The binder covers a largely hydrophobic surface on a Micromonospora serine/threonine protein kinase, where a helix lined with leucines and isoleucines lies beside a short strand and loop. Acidic side chains border the patch.

Target sequence: MRELPLDSAFVVFDAQDSGCVSYGVEVSGRRWFVKTATTVRSRRSLLRAARFHAAVRHPAIVRPQYVLDGPTLVYPWHDGSVLNHATVHGSDRSALYRFQQLPLRNVERAIDTILDAHLAVAAAGYVAVDLYDGWFLYDFRARRLRLIDLDEYRPGPFTLDTDRLPGSRRYMAP

Starting minibinder, 63 residues: MTQEEIEKIGADLVEKLFGNEVVKKQALIIFRAIIKLIDSDYSEDDVLKLFNKFVKYYKKIVN

Predicted complex (target, then binder):
């Protein structure tokens, strides 16, 4: 990593089945979330995420500020806790419970944010294809929900490539 | 209402409202994500309010 101090990261997320390793780093007083790939499959996922973020814009969707070789996606660090049970190991499981205990209006506003962001996704011609992609980062102090780590969105609708030209075997949908 | 009851109602709604399989799967993905954010102690009226909100938003997506 050029100029990224990954060996001195203040947090590392490396127990995920995705083949990605992510880091919280501080550079010149600013904090960053750095996501790297360790497998061919995870490289494809990060490239897909980079394409998605180039096409889809919404205030609640956290975008990489830099896309480096590898690819490596560098996001601005945002305060908050992830509301999913598969978050930072053992430290943030209770964030979902805490969120569920908020006044109904706060929960509704966060849900409105998620739905509104998905209008922007649809307007750009993308669809969500995995239940576990929409990670929800909630800042309890600011009462703000952000969508992070979005890499399971694809241009839609999907079509099977059924190339029937003689002698062609280049693609069969799984 | 339990999470299972809420999910079943949402799944039945998506099946009735949409004919495209990709659209149905996307709607279910979004719906399942948002219902995990609510407390199991929500009243039926609060759940119906969320269903109406989801339906209103999702109609904009498919139109």
């Amino acid at each position: 990593m050029r100029e990224l101090p990954l060996d001195s990261a203040f947090v590392v997320f490396d127990a995920q089945d995705s083949g990605c390793v992510s880091y919280g780093v501080e550079v010149s007083g600013r904090r960053w979330f750095v996501k790297t790939a360790t497998t061919v499959r995870s490289r494809r996922s990060l490239l897909r995420a980079a394409r998605f973020h180039a096409a889809v814009r919404h205030p609640a969707i956290v975008r990489p500020q830099y896309v480096l070789d590898g690819p490596t996606l560098v996001y601005p660090w945002h305060d908050g806790s992830v509301l999913n049970h598969a978050t930072v190991h053992g430290s943030d499981r209770s964030a979902l419970y805490r969120f569920q205990q908020l006044p109904l209006r706060n929960v509704e506003r966060a849900i409105d944010t998620i739905l509104d962001a998905h209008l922007a996704v649809a307007a750009a011609g993308y669809v969500a294809v995995d239940l576990y992609d929409g990670w929800f980062l909630y800042d309890f102090r600011a009462r703000r929900l952000r969508l992070i780590d979005l890499d399971e969105y694809r241009p839609g609708p999907f079509t099977l490539d059924t190339d029937r030209l003689p002698g062609s075997r280049r693609y069969m949908a799984p | 209402m339990t999470q299972e009851e809420i999910e079943k109602i949402g799944a039945d709604l998506v099946e009735k409202l949409f004919g495209n399989e990709v659209v149905k799967k996307q709607a279910l993905i979004i719906f399942r994500a948002i219902i995990k954010l609510i407390d199991s102690d929500y009243s039926e009226d609060d759940v119906l309010k969320l269903f109406n909100k989801f339906v209103k938003y999702y109609k904009k997506i498919v139109n």

The binder meets this surface mainly through its second and third helices. Mutations are always in the binder, and every residue numbered above 63 belongs to the target. The structures and binding effects are a prediction model's presumably sensible estimates, and none has been measured.

## Round 1: Q26W+Y57L

Binder Q26 hydrogen-bonds to the backbone of target A128, while Y57 rests against L115, D116 and L119. Mutating both brings a predicted loss. W26 touches A122, V127 and A128 without the hydrogen bond, L57 reaches only L119, and the binder shifts. Either mutation could be responsible.

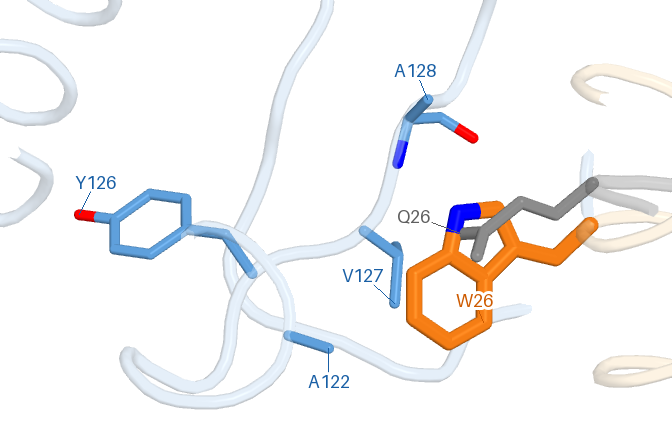
Q26W near target A122, Y126, V127 and A128, with the old side chain gray, the new one orange and target residues blue. Each close-up shows one of several predicted models, with close polar atoms joined by dashes; a bond that most other predictions lack is treated as absent in the text.

## Round 2: Q26N+I61V

Q26, the partner of A128, is shortened along with I61, which contacts H118, L119 and A122. Predicted binding is essentially unchanged, so the starting design stays. V61 retains only A122, but N26 preserves the backbone hydrogen bond and touches V127, which may explain the tolerance.

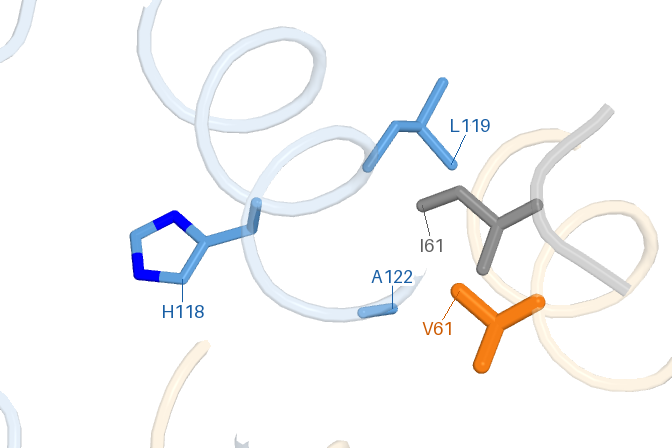
I61V beside target H118, L119 and A122.

## Round 3: N20D+V22D

Neither N20, in a loop, nor V22, early in helix 2, has a steady target contact. The pair comes out ahead in the prediction and is carried forward. D22 now lies against target F158, while D20 has no partner. The new contact may help, as may aspartate's affinity for helix beginnings, but the mutations' shares are unknown.

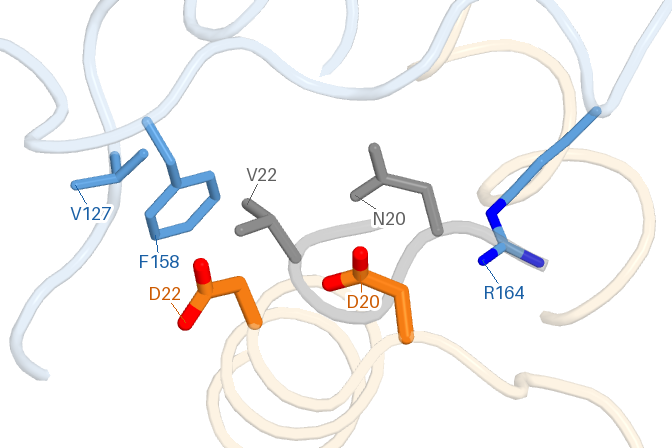
N20D+V22D with target V127, F158 and R164.

## Round 4: D22V+I61E

D22, which touches F158, reverts to valine, and glutamate replaces I61 against H118, L119 and A122. The modelled interaction gets weaker than in the best design so far. V22 only grazes F158 and Y171, and E61 holds no lasting contact, so both sites plausibly contribute.

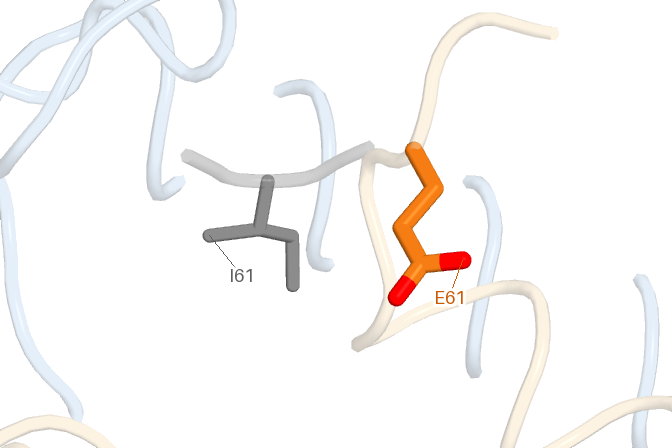
I61E, with the old binder overlaid on the new pose and no target residue close enough to draw.

## Round 5: I29E+I61E

I29 in helix 2 lies along target A128 through L131, and I61 meets H118, L119 and A122. Making both glutamate causes a large predicted loss. The binder moves, and E61 keeps only L119. E29 hydrogen-bonds to the backbone of D130 and L131 but sits near D130's negative charge. Repulsion and lost hydrophobic packing probably outweigh those bonds.

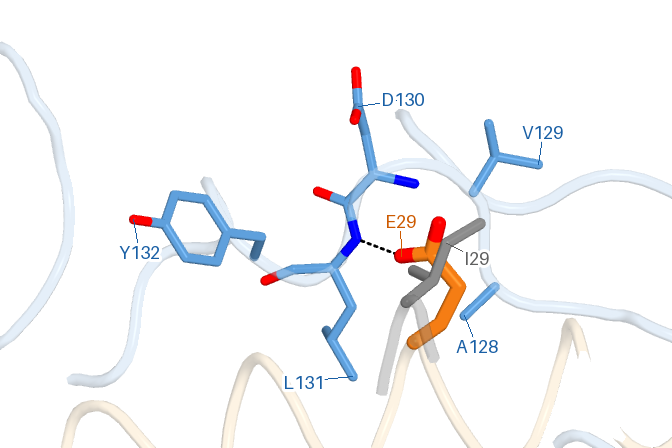
I29E beside the target stretch from A128 to Y132.

## Round 6: K59E+N63K

K59 and N63, near the binder's C-terminus, have no regular target partners. The prediction comes out about level, and neither mutation is kept. The new residues also stay free, which likely explains the tolerance, although K36 loses target D133 and I61 loses H118.

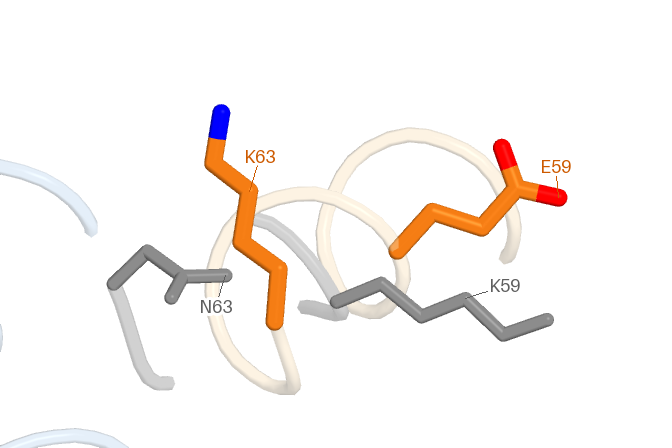
K59E+N63K, with the old binder overlaid on the new pose and no target residue in range.

## Round 7: Q26M+L37G

Q26 bonds to the A128 backbone and touches V127 and F158, while L37 nestles against F99 and F136. Predicted binding is sharply reduced. The model cannot place this binder reliably, so there are no new contacts to read. Methionine cannot replace glutamine's hydrogen bond, and glycine removes a hydrophobic side chain and tends to loosen helices. Any of these could matter.

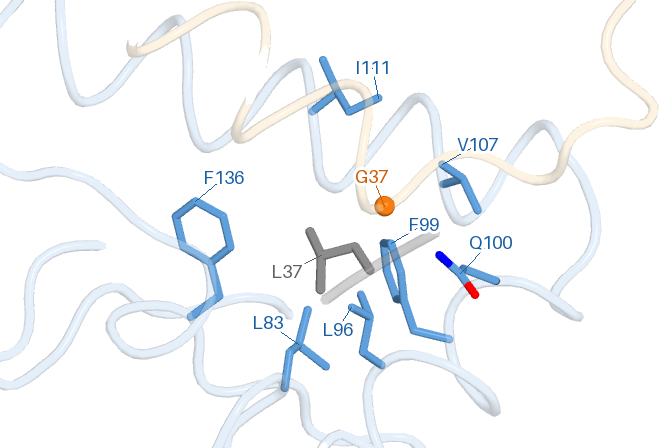
L37G amid target residues including F99, I111 and F136.

## Round 8: I29E+F54L

I29 again gives up its hydrophobic side chain beside A128 through L131, this time with a change to F54, which leans on L115. The modelled interface deteriorates. In a shifted pose, L54 still reaches L115, while E29 loses the packing and approaches D130's like charge. That makes E29 the likelier cause, though it is not tested alone.

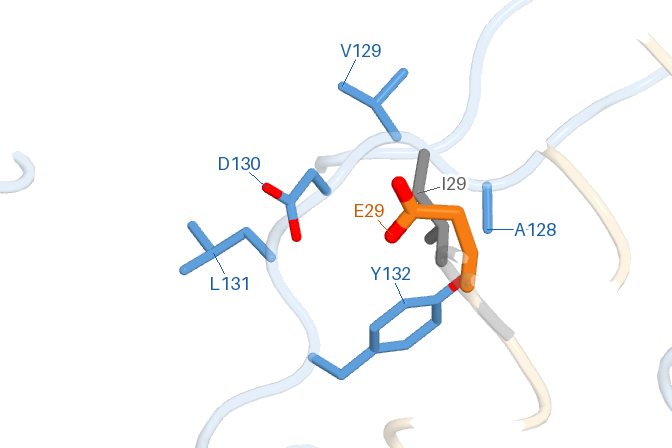
I29E with target A128, V129, D130, L131 and Y132.

## Round 9: D46E

D46 in helix 3 touches target L104. Lengthening it makes no real difference to predicted binding, and aspartate stays. E46 offers the same charge and contact, and added packing between K49 and target E108 apparently counts for little.

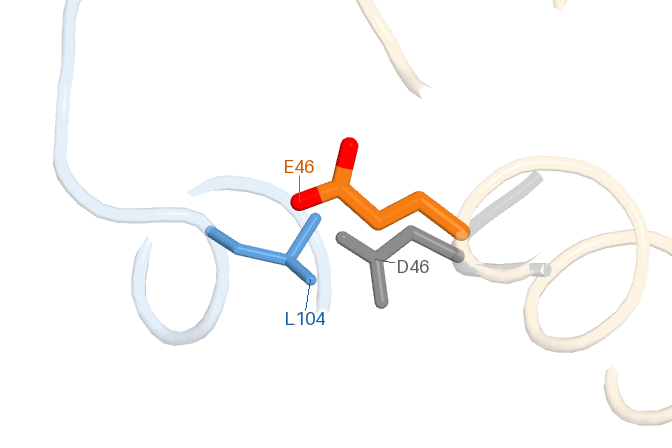
D46E next to target L104.

## Round 10: Q3T

Q3 in helix 1 just brushes target Q100. With threonine, the modelled interaction holds steady, and the mutation is left behind. T3 has no stable contact, suggesting that this glancing touch is dispensable.

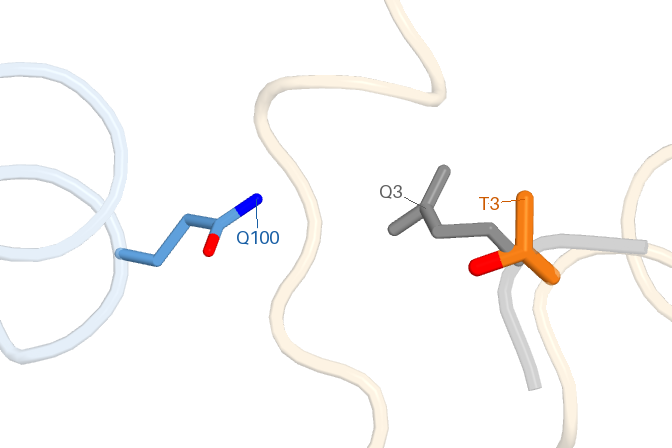
Q3T near target Q100.

## Round 11: D22W+V23I

D22 rests on F158, and its neighbor V23 has no steady partner. The result is neither a predicted gain nor a loss, so neither mutation is adopted. W22 contacts V127 and P157 instead, while I23 stays free. One set of edge contacts seems to substitute for another.

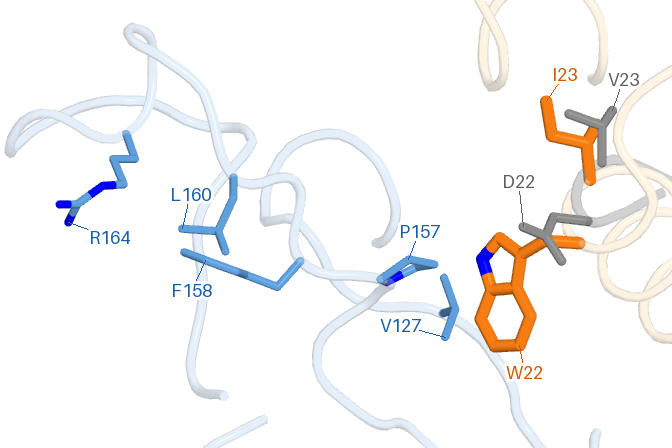
D22W+V23I with target V127, P157, F158, L160 and R164.

## Round 12: L50I+V62R

L50 spans target L104, E108 and I111, whereas V62 makes no consistent contact. Predicted binding stays about the same, as does the best design so far. The binder shifts, I50 keeps only I111, and R62 finds no partner. Perhaps I111 is the contact that matters at position 50.

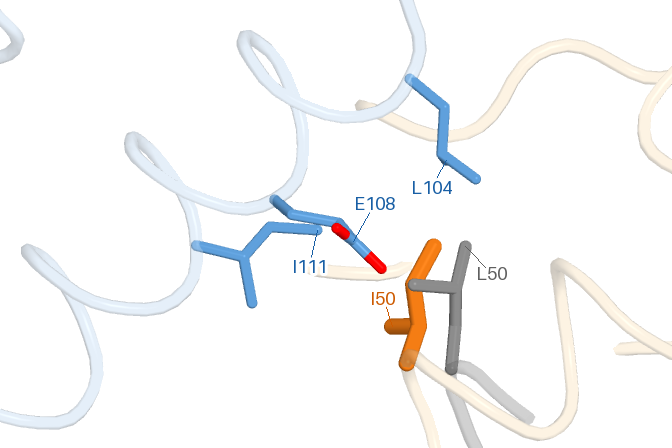
L50I beside target L104, E108 and I111.

## Round 13: V14I+K53N

V14 in helix 1 is off the interface, while K53 touches E108 and forms a salt bridge with D112. The modelled interface improves, and both mutations are kept. N53 hydrogen-bonds to D112, and binder L37 gains I111 as L50 loses L104. I14 still makes no steady contact. A compact polar residue may fit better at 53, or I14 may adjust the binder's own packing.

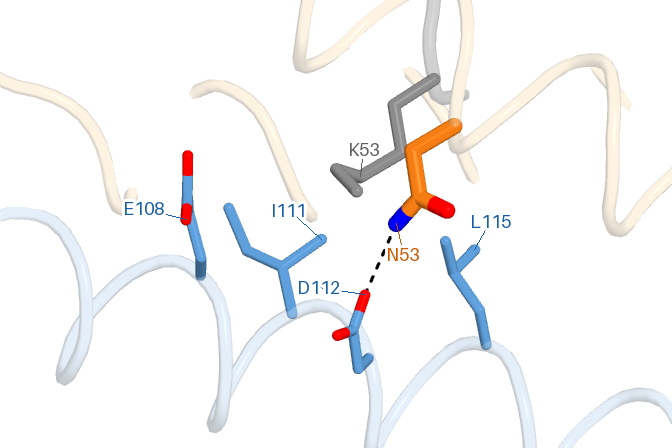
K53N with target E108, I111, D112 and L115.

## Round 14: E21P

E21 sits at the start of helix 2 without a lasting target contact. Proline leaves predicted binding much as it was and is not retained. P21 is likewise unengaged, though I30 picks up L131. Proline is often tolerated in a helix's first turn, which may apply here.

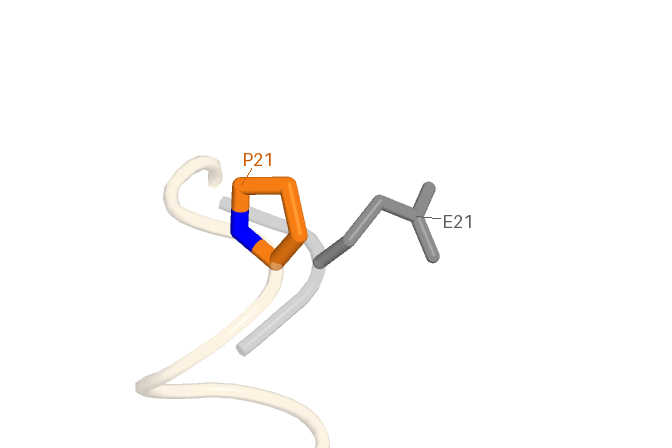
E21P, with no target residue near enough to show.

## Round 15: Y58Q

Y58 in helix 3 has no steady partner on the target. Glutamine produces a predicted gain and joins the best design so far. Q58 has no partner either, so although this single mutation earns the credit, the contacts do not explain why.

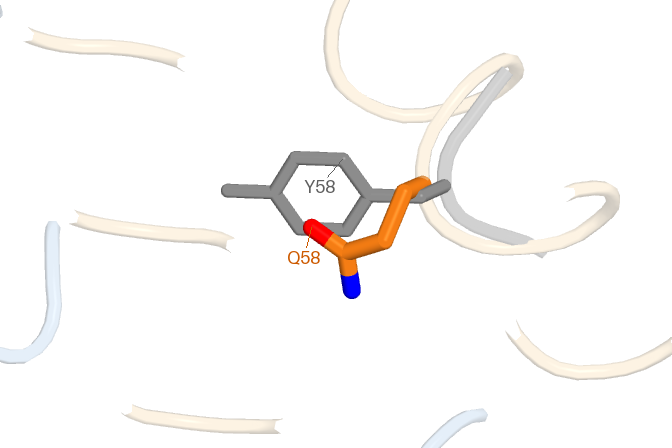
Y58Q, with no target residue within drawing distance.

## Round 16: F54W+Y57W

F54 and Y57 share target L115, and Y57 also covers D116 and L119. The double tryptophan comes out far behind in the prediction. Both rings touch L115, and W57 bonds to its backbone and keeps L119. However, the binder shifts, separating I29 from L131 and L37 from I111. Extra bulk on helix 3 may be unseating helix 2.

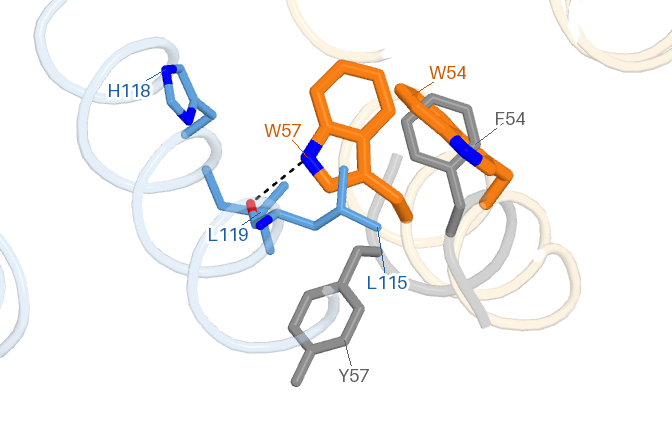
F54W+Y57W near target L115, H118 and L119, with the old binder overlaid on the new pose.

## Round 17: Y57K+Q58Y

Lysine replaces Y57 over L115, D116 and L119, and the unengaged Q58 returns to tyrosine. Predicted binding is reduced. K57 forms salt bridges with D112 and D116 and keeps L115, but both it and K60 lose L119. Undoing Y58Q could account for the loss by itself, so the lysine's part is uncertain.

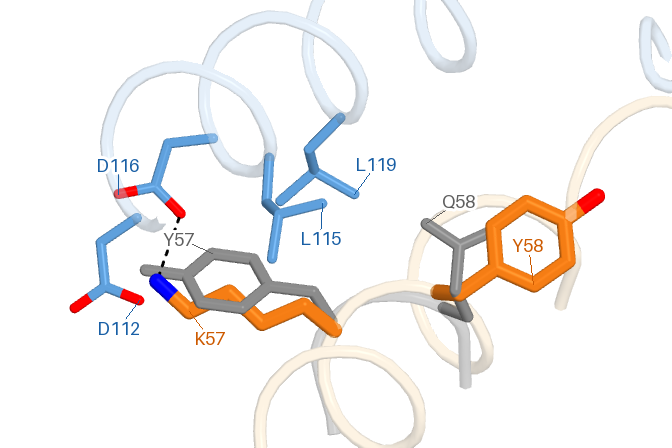
Y57K+Q58Y with target D112, L115, D116 and L119.

## Round 18: N53K+Y57K

N53, hydrogen-bonded to D112, and Y57, lying across L115, D116 and L119, both become lysine. The modelled interaction weakens. K53 forms salt bridges with E108 and D112, and K57 with D116, but position 57 loses L119 and L37 loses I111. Exposed salt bridges compete with water and may not repay the lost packing.

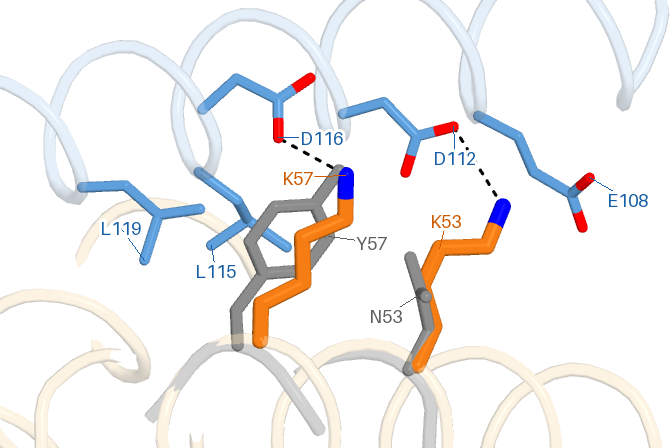
N53K+Y57K with target E108, D112, L115, D116 and L119.

## What this target wants

The best design overall comes from round 15 and carries V14I+N20D+V22D+K53N+Y58Q. It shows a large predicted gain over the start, with a confidently modelled interface.

Final sequence: MTQEEIEKIGADLIEKLFGDEDVKKQALIIFRAIIKLIDSDYSEDDVLKLFNNFVKYQKKIVN

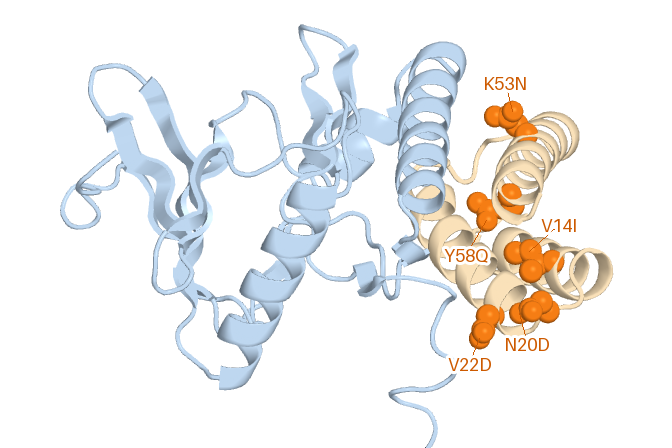
The final complex, with the target pale blue, the binder pale orange and side chains that differ from the start as orange spheres.

The predictions favor a hydrophobic face on binder helix 2: I29 along target A128 through L131, I30 on H118, A33 on L131, I34 on I111 and I114, and L37 among F99, I111 and F136. An amide at 26, glutamine or apparently asparagine, supplies the hydrogen bond to the A128 backbone.

On helix 3, they favor L50 against I111, with F54, Y57 and I61 covering L115, L119 and A122, and they accommodate a neutral N53 bonding to D112. Glutamine is preferred to tyrosine at 58 despite making no steady contact, while edge positions such as 22 and 46 allow some variety.

The warnings all come from paired mutations. They argue against glutamate at 29 or 61, losing the amide at 26, glycine at 37, tryptophans at both 54 and 57, and trading the Y57 ring for salt bridges, even beside acidic target residues.